User: The target is a DUF4248 domain-containing protein from Bacteroidales.

Target sequence: MYTNVHSANNYQANLSNRSYGFKELAVLYFPNIAPASASIRLKQWIKDDVELLGSLEETNYHLSNRILTPKQRDLITTTFGSPF

Starting minibinder sequence: SSPIEMIERRLGQPSIVAALNDEIVDDLADMLFDLLQSPDADAEMRARIERLIDLLRQVAEGDFDLPPEERAEIDREMRRNFRAVLERLRAQAQ

Here is the predicted structure of the unmutated complex.
């Protein structure tokens, strides 16, 4: 579970409709820690959510992937809420 | 680089923790998460990989500037777990 001051209402203008770096997205969720730590935390959240991980794996996602397609990004943000 | 080569390079450092930075942690974590998803990993191997991931997270959360006592403890634990994972990877390659 996470909390972010900007997560209410999943502000639709918050994320661009494009591919994102995994670390880029992770830093949005965890802006006050080192980027590698943010990346590890987001991977741990994904690994611990069996349904989300399964959905991502259906899109050929692996936890080692450094680039997210818009679909993979949306699966993550739908699950954990907007990082804003 | 292969997981074996990556781990050997870490174990060859005088201090694993002192040699870490954001790029190296990122590369090691990616490799470890990949190994964690492998069907070849048994429960003990998974536990050691998960511990290594947690240790890497602790170093990065400390902004690579942990107190010396903490660094020494993490260093010893990383060596033990990396050696155990390496042994298993070498056995799998046989």

Every structure and binding effect discussed here is predicted by computation, not measured.

What does Gln37Lys do in the binder's second helix?

Expert: This mutant is predicted to bind far more weakly than the starting design. Binder Gln37 hydrogen-bonds to target Glu57 and the backbone of target Leu63, and rests against that leucine. With lysine there is no reliable model of the complex, perhaps because a long, positive side chain suits this spot poorly.

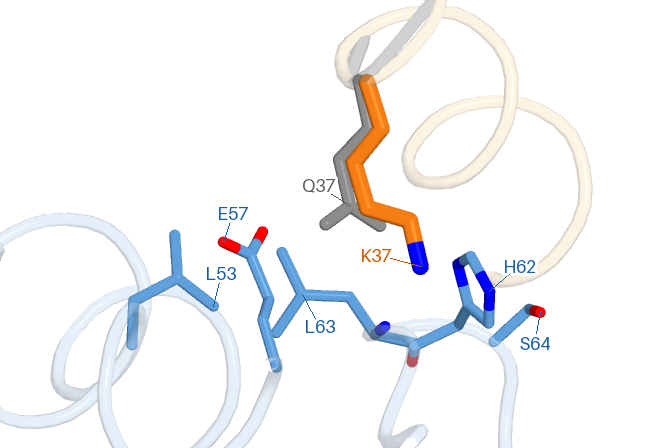
Gln37Lys is overlaid on the earlier pose, with the old side chain gray, the new one orange, and target residues including Glu57 and Leu63 blue. The close-ups each come from a single predicted structure, whose polar contacts are dashed; only those that persist from model to model count as bonds in the text.

User: What about Arg57Ala, in the third helix?

Expert: Predicted affinity falls sharply. Binder Arg57 lies against target Ile40, close to the like charge of target Arg41. Alanine removes that charge but leaves the binder's placement uncertain, suggesting that the lost packing outweighs any relief from repulsion.

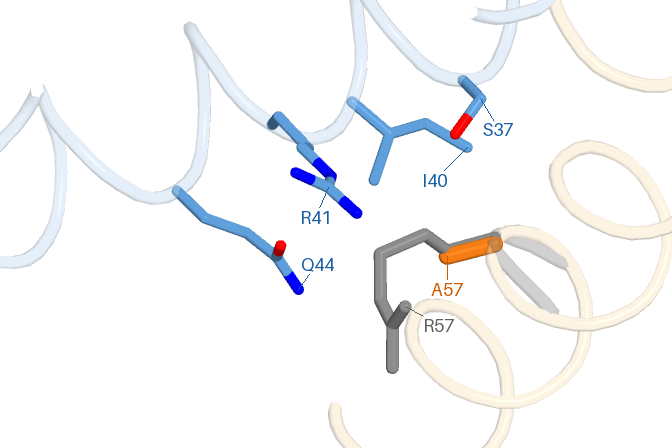
Arg57Ala is overlaid on the earlier pose near target Ile40 and Arg41.

User: And Asp26Gln, in the second helix?

Expert: It is predicted to be very harmful. Binder Asp26 forms a salt bridge with target Lys23. Neutral glutamine cannot preserve that charge pairing, which may explain why no dependable binding arrangement emerges.

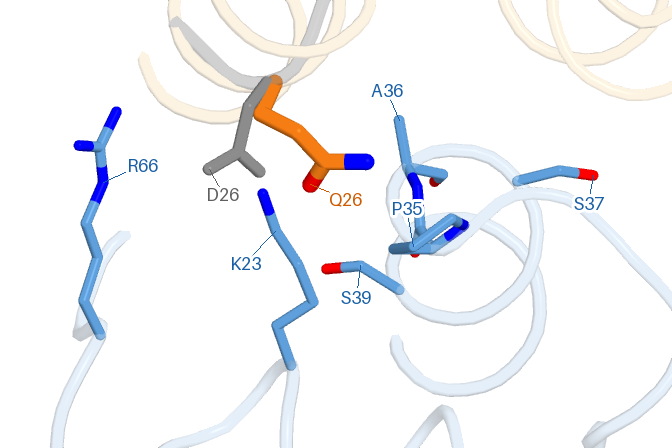
Asp26Gln is overlaid on the earlier pose near target Lys23 and Arg66.

User: How does Arg57Ile fare?

Expert: It scores below the running best, still the starting design. Isoleucine could in principle pack against target Ile40 as arginine does, but the modelled complex is too uncertain to show this. Its shorter, branched shape may be a poor substitute.

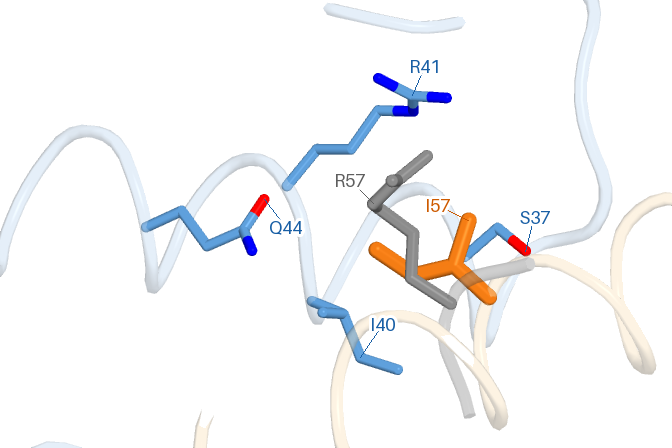
Arg57Ile is shown with target Ser37, Ile40, Arg41 and Gln44.

User: What happens with Leu36Asp, in the second helix?

Expert: The mutant is predicted to bind much more weakly. Binder Leu36 leans on target Lys47. An acid might attract that lysine, yet no convincing pose results. Aspartate may be too short to replace the packing, and it also favors helices less than leucine does.

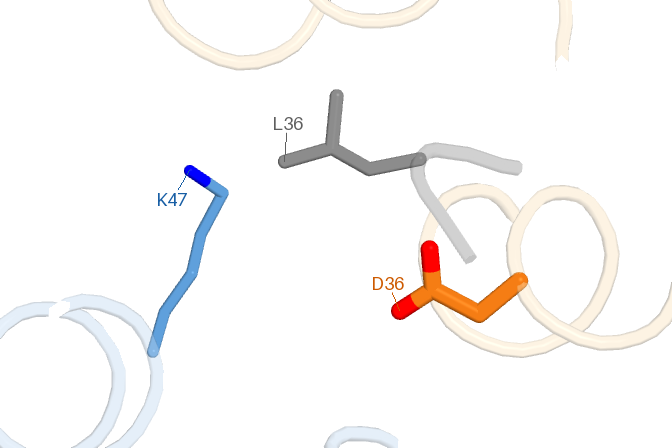
Leu36Asp is overlaid on the earlier pose beside target Lys47.

User: And Asp27Gln, on the same helix?

Expert: Predicted affinity falls steeply. Binder Asp27 makes a salt bridge with target Arg66, and the glutamine mutant cannot be placed reliably. The negative charge probably matters here.

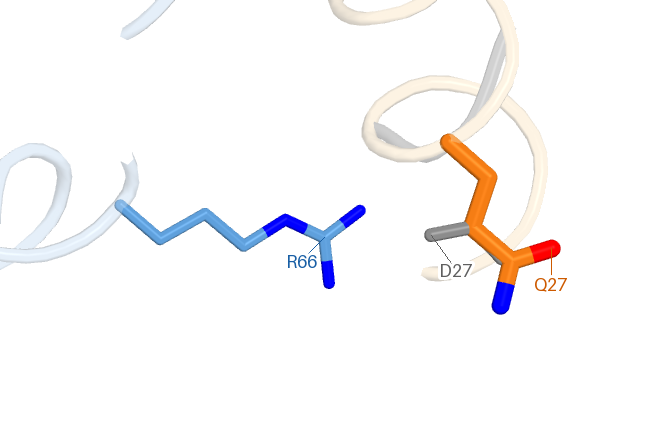
Asp27Gln is overlaid on the earlier pose beside target Arg66.

User: What does Glu61Ala do in the third helix?

Expert: It scores far below the running best. Binder Glu61 hydrogen-bonds to target Ser37 and pairs with the charge of target Arg41. Alanine can do neither, a likely reason the pose becomes uncertain.

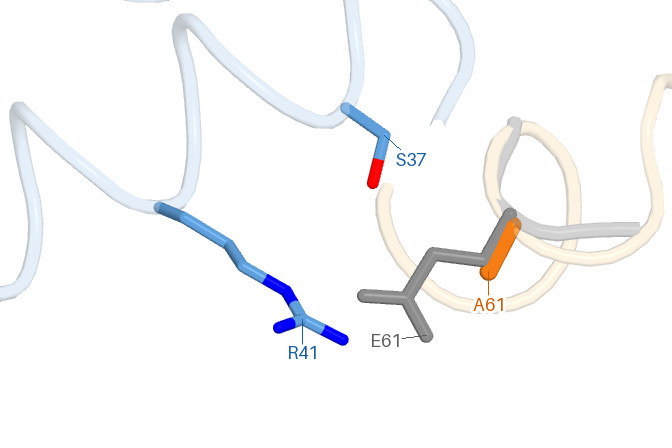
Glu61Ala is overlaid on the earlier pose near target Ser37 and Arg41.

User: How about Gln37Val?

Expert: It is predicted to be harmless, scoring about level with the running best, and is not carried forward. Valine loses glutamine's hydrogen bonds but still touches target Leu63, while binder Arg57 gains packing against target Arg41. Those hydrogen bonds seem dispensable, so their loss alone probably does not explain the lysine result.

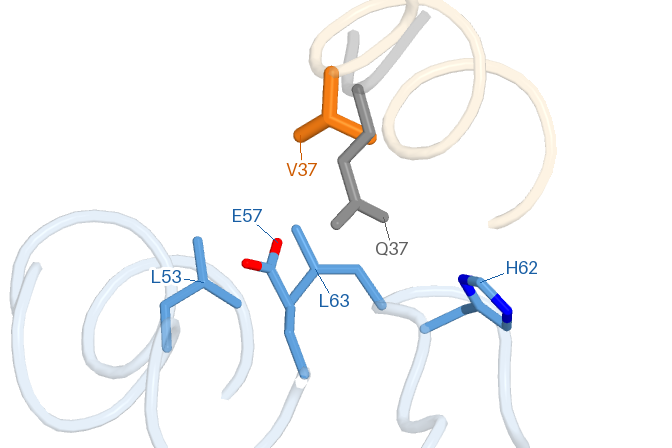
Gln37Val is shown with target Leu53, Glu57, His62 and Leu63.

User: What about Asp30Glu, in the second helix?

Expert: Predicted affinity falls a long way. Binder Asp30 forms salt bridges with target Lys43 and Arg66 and sits against target Ser64. Glutamate keeps the charge but gives no trustworthy pose, so its extra length may push the acid out of position.

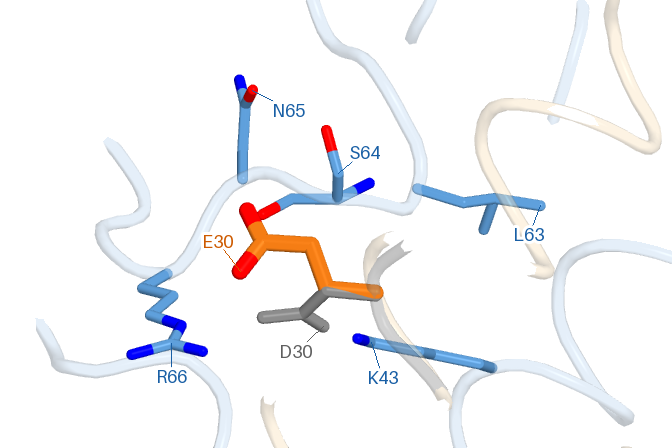
Asp30Glu is overlaid on the earlier pose near target Lys43, Ser64 and Arg66.

User: And Glu61Thr?

Expert: This is predicted to be very harmful, and the binder's placement is unresolved. Threonine can hydrogen-bond, but lacks the reach and charge with which glutamate engages target Ser37 and Arg41. Together with alanine, it suggests that small, neutral residues are inadequate here.

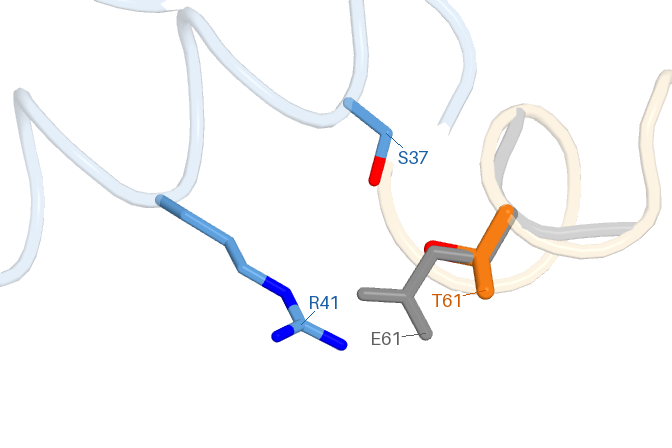
Glu61Thr is overlaid on the earlier pose near target Ser37 and Arg41.

User: What does Leu56Met do in the third helix?

Expert: The mutant is predicted to bind far more weakly. Binder Leu56 only grazes target Ile40, and methionine yields no reliable complex. So slight a contact does not explain so large an effect.

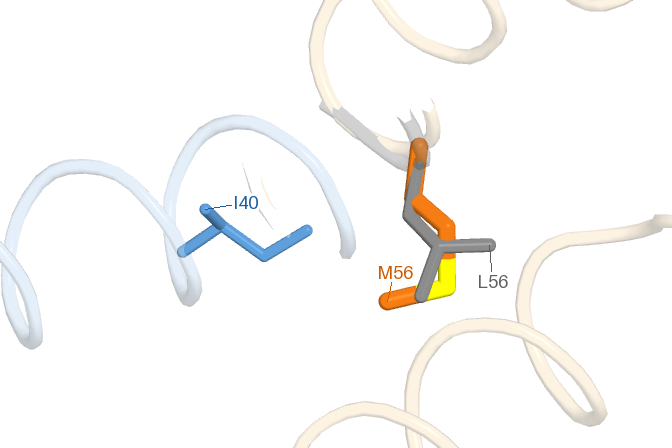
Leu56Met is overlaid on the earlier pose beside target Ile40.

User: And Gly62Asn, further along that helix?

Expert: It scores far below the running best. Binder Gly62 has no consistent contact with the target, and the asparagine mutant has no settled pose. The contacts offer no explanation.

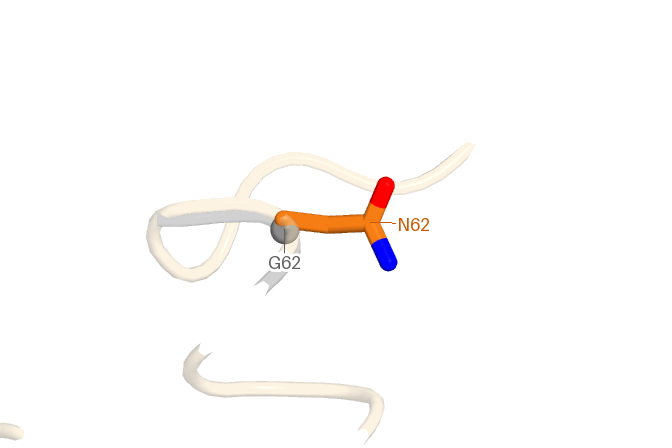
Gly62Asn is overlaid on the earlier pose, with no target residue close enough to draw.

User: What happens with Asp26Glu?

Expert: Predicted affinity rises sharply, and this mutant becomes the running best. Where aspartate pairs only with target Lys23, glutamate forms salt bridges with target Lys23 and Arg66 and packs against them. Binder Asp22 also gains contact with target Pro35. The extra methylene probably lets the acid reach between the positive side chains.

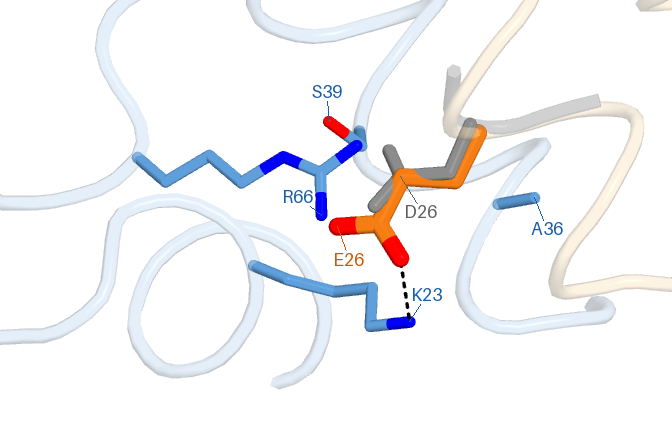
Asp26Glu is shown with target Lys23, Ala36, Ser39 and Arg66.

User: With that carried forward, what does Arg57Asn do?

Expert: It is predicted to bind more weakly than the running best. Asparagine keeps contact with target Ile40 and adds a hydrogen bond to target Ser37, but loses the packing that arginine makes here against target Arg41. As with alanine and isoleucine, removing the like charge does not seem to compensate for a shorter side chain.

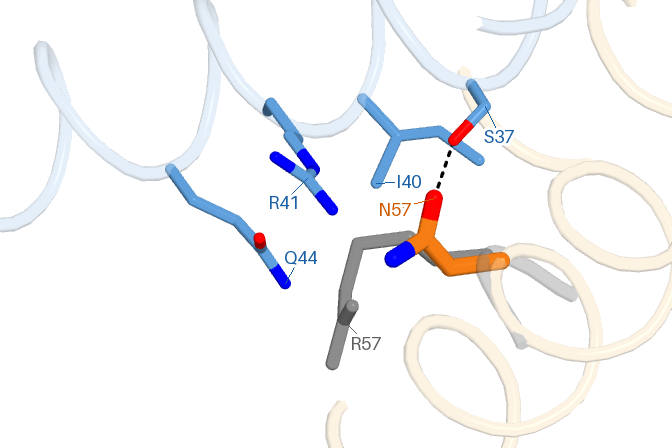
Arg57Asn is shown with target Ser37, Ile40 and Arg41.

User: How about Glu26Ala?

Expert: Predicted affinity falls heavily. Alanine lacks the charge and length that binder Glu26 presents to target Lys23 and Arg66, and no credible pose remains. Alongside the glutamine result, this points to a need for an acid.

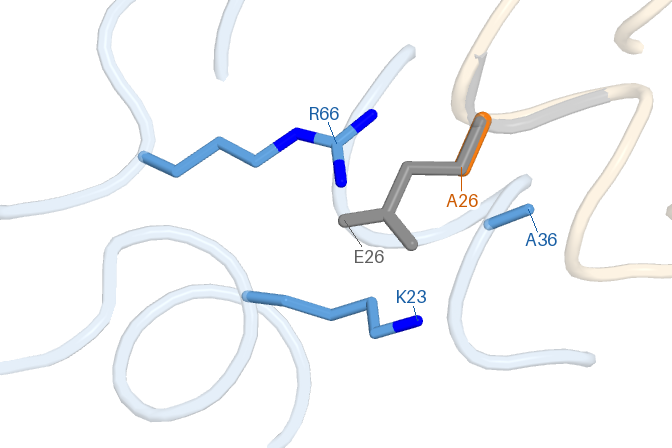
Glu26Ala is overlaid on the earlier pose near target Lys23 and Arg66.

User: And Glu50Tyr, in the third helix?

Expert: The mutation is predicted to be very harmful. Binder Glu50 makes a salt bridge with target Lys47, whereas tyrosine leaves the complex poorly defined. The lost charge, the bulky ring or both could be responsible.

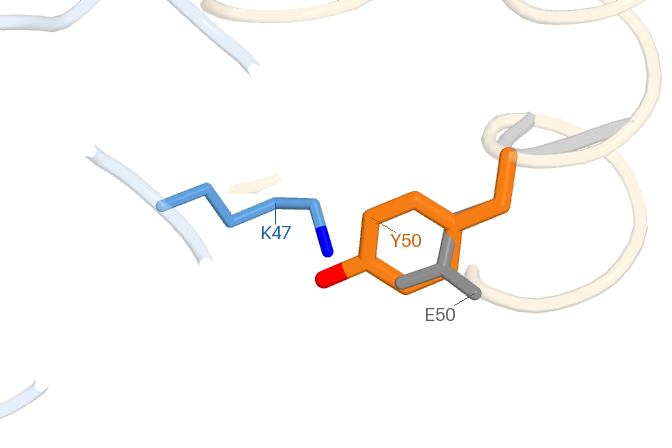
Glu50Tyr is overlaid on the earlier pose beside target Lys47.

User: What about Asp34Trp, in the second helix?

Expert: It scores below the running best. In that design binder Asp34 just brushes target Ser64, and tryptophan packs against it. The added contact does not account for the decline, though a large aromatic ring may be ill suited to this polar loop site.

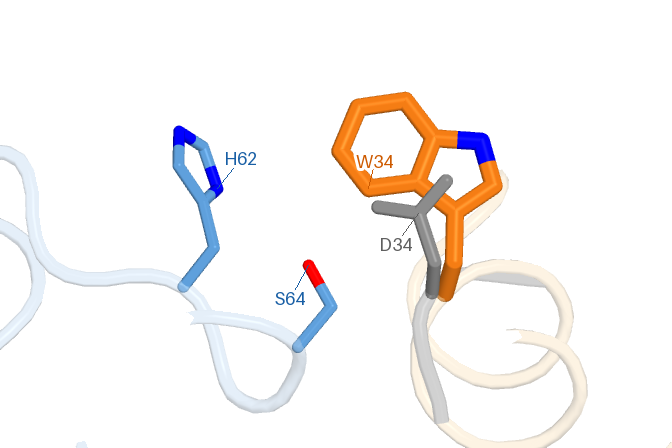
Asp34Trp is shown with target His62 and Ser64.

User: How does Leu36Glu fare?

Expert: It is predicted to bind more tightly and becomes the running best. Glutamate preserves leucine's packing against target Lys47 and adds a salt bridge to it. Its length may allow what aspartate's does not, although the aspartate mutant lacks Asp26Glu, so the comparison is imperfect.

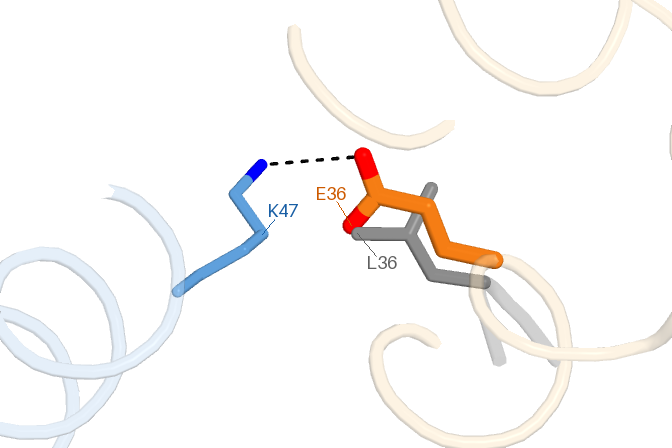
Leu36Glu is shown beside target Lys47.

User: And Ile53His, in the third helix?

Expert: Predicted affinity falls, so the mutation is not kept. Binder Ile53 lightly touches target Ile40 and Gln44, while histidine settles against Ile40. Binder Arg57 gains packing with target Arg41 and a hydrogen bond to target Gln44. However, binder Asp54 loses its hydrogen bond to that glutamine, and binder Ala60 loses contact with target Ser37. The rearrangement seems to cost more than it returns.

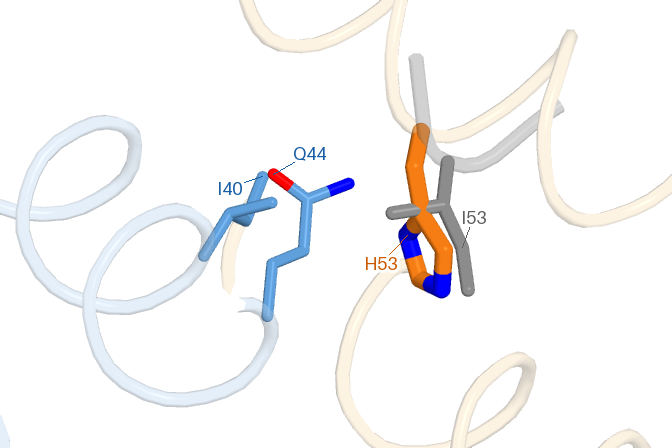
Ile53His is shown with target Ile40 and Gln44.

User: Which design is best overall, and what does this target want from a binder?

Expert: The best carries Asp26Glu/Leu36Glu. It is predicted to bind far more tightly than the starting design, with a confidently modelled interface.

Its sequence is: SSPIEMIERRLGQPSIVAALNDEIVEDLADMLFDLEQSPDADAEMRARIERLIDLLRQVAEGDFDLPPEERAEIDREMRRNFRAVLERLRAQAQ

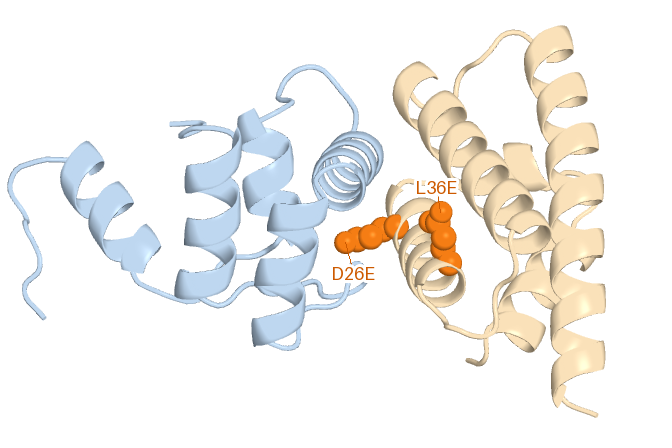
The whole complex shows the target in pale blue and the binder in pale orange, with the Asp26Glu/Leu36Glu side chains as orange spheres.

The predictions favor an acidic face on the binder's second and third helices, matched to the target's lysines and arginines. Binder Asp22 and Glu26 pair with target Lys23, and binder Glu26, Asp27 and Asp30 with target Arg66. Binder Asp30 also reaches target Lys43, binder Glu36 and Glu50 meet target Lys47, and binder Glu61 meets target Arg41. Length appears to matter alongside charge, with glutamate favored at binder positions 26 and 36 but aspartate at 30.

Packing supports these charges in the model. Binder Val25 rests on target Ala36, binder Ala29 on target Ile40, and binder Phe33 on target Lys43, Gln44 and Leu63, although no mutant tests these binder positions. Binder position 37 accepts glutamine or valine against target Leu63, and position 57 favors arginine's long side chain against target Ile40 despite the nearby positive charge.

On the binder, the predictions argue against neutralizing the salt-bridging acids, shortening Arg57, or introducing Lys37, Asp36, Trp34 or His53. They also favor keeping Leu56 and Gly62, since a position with little or no target contact is not necessarily free to change.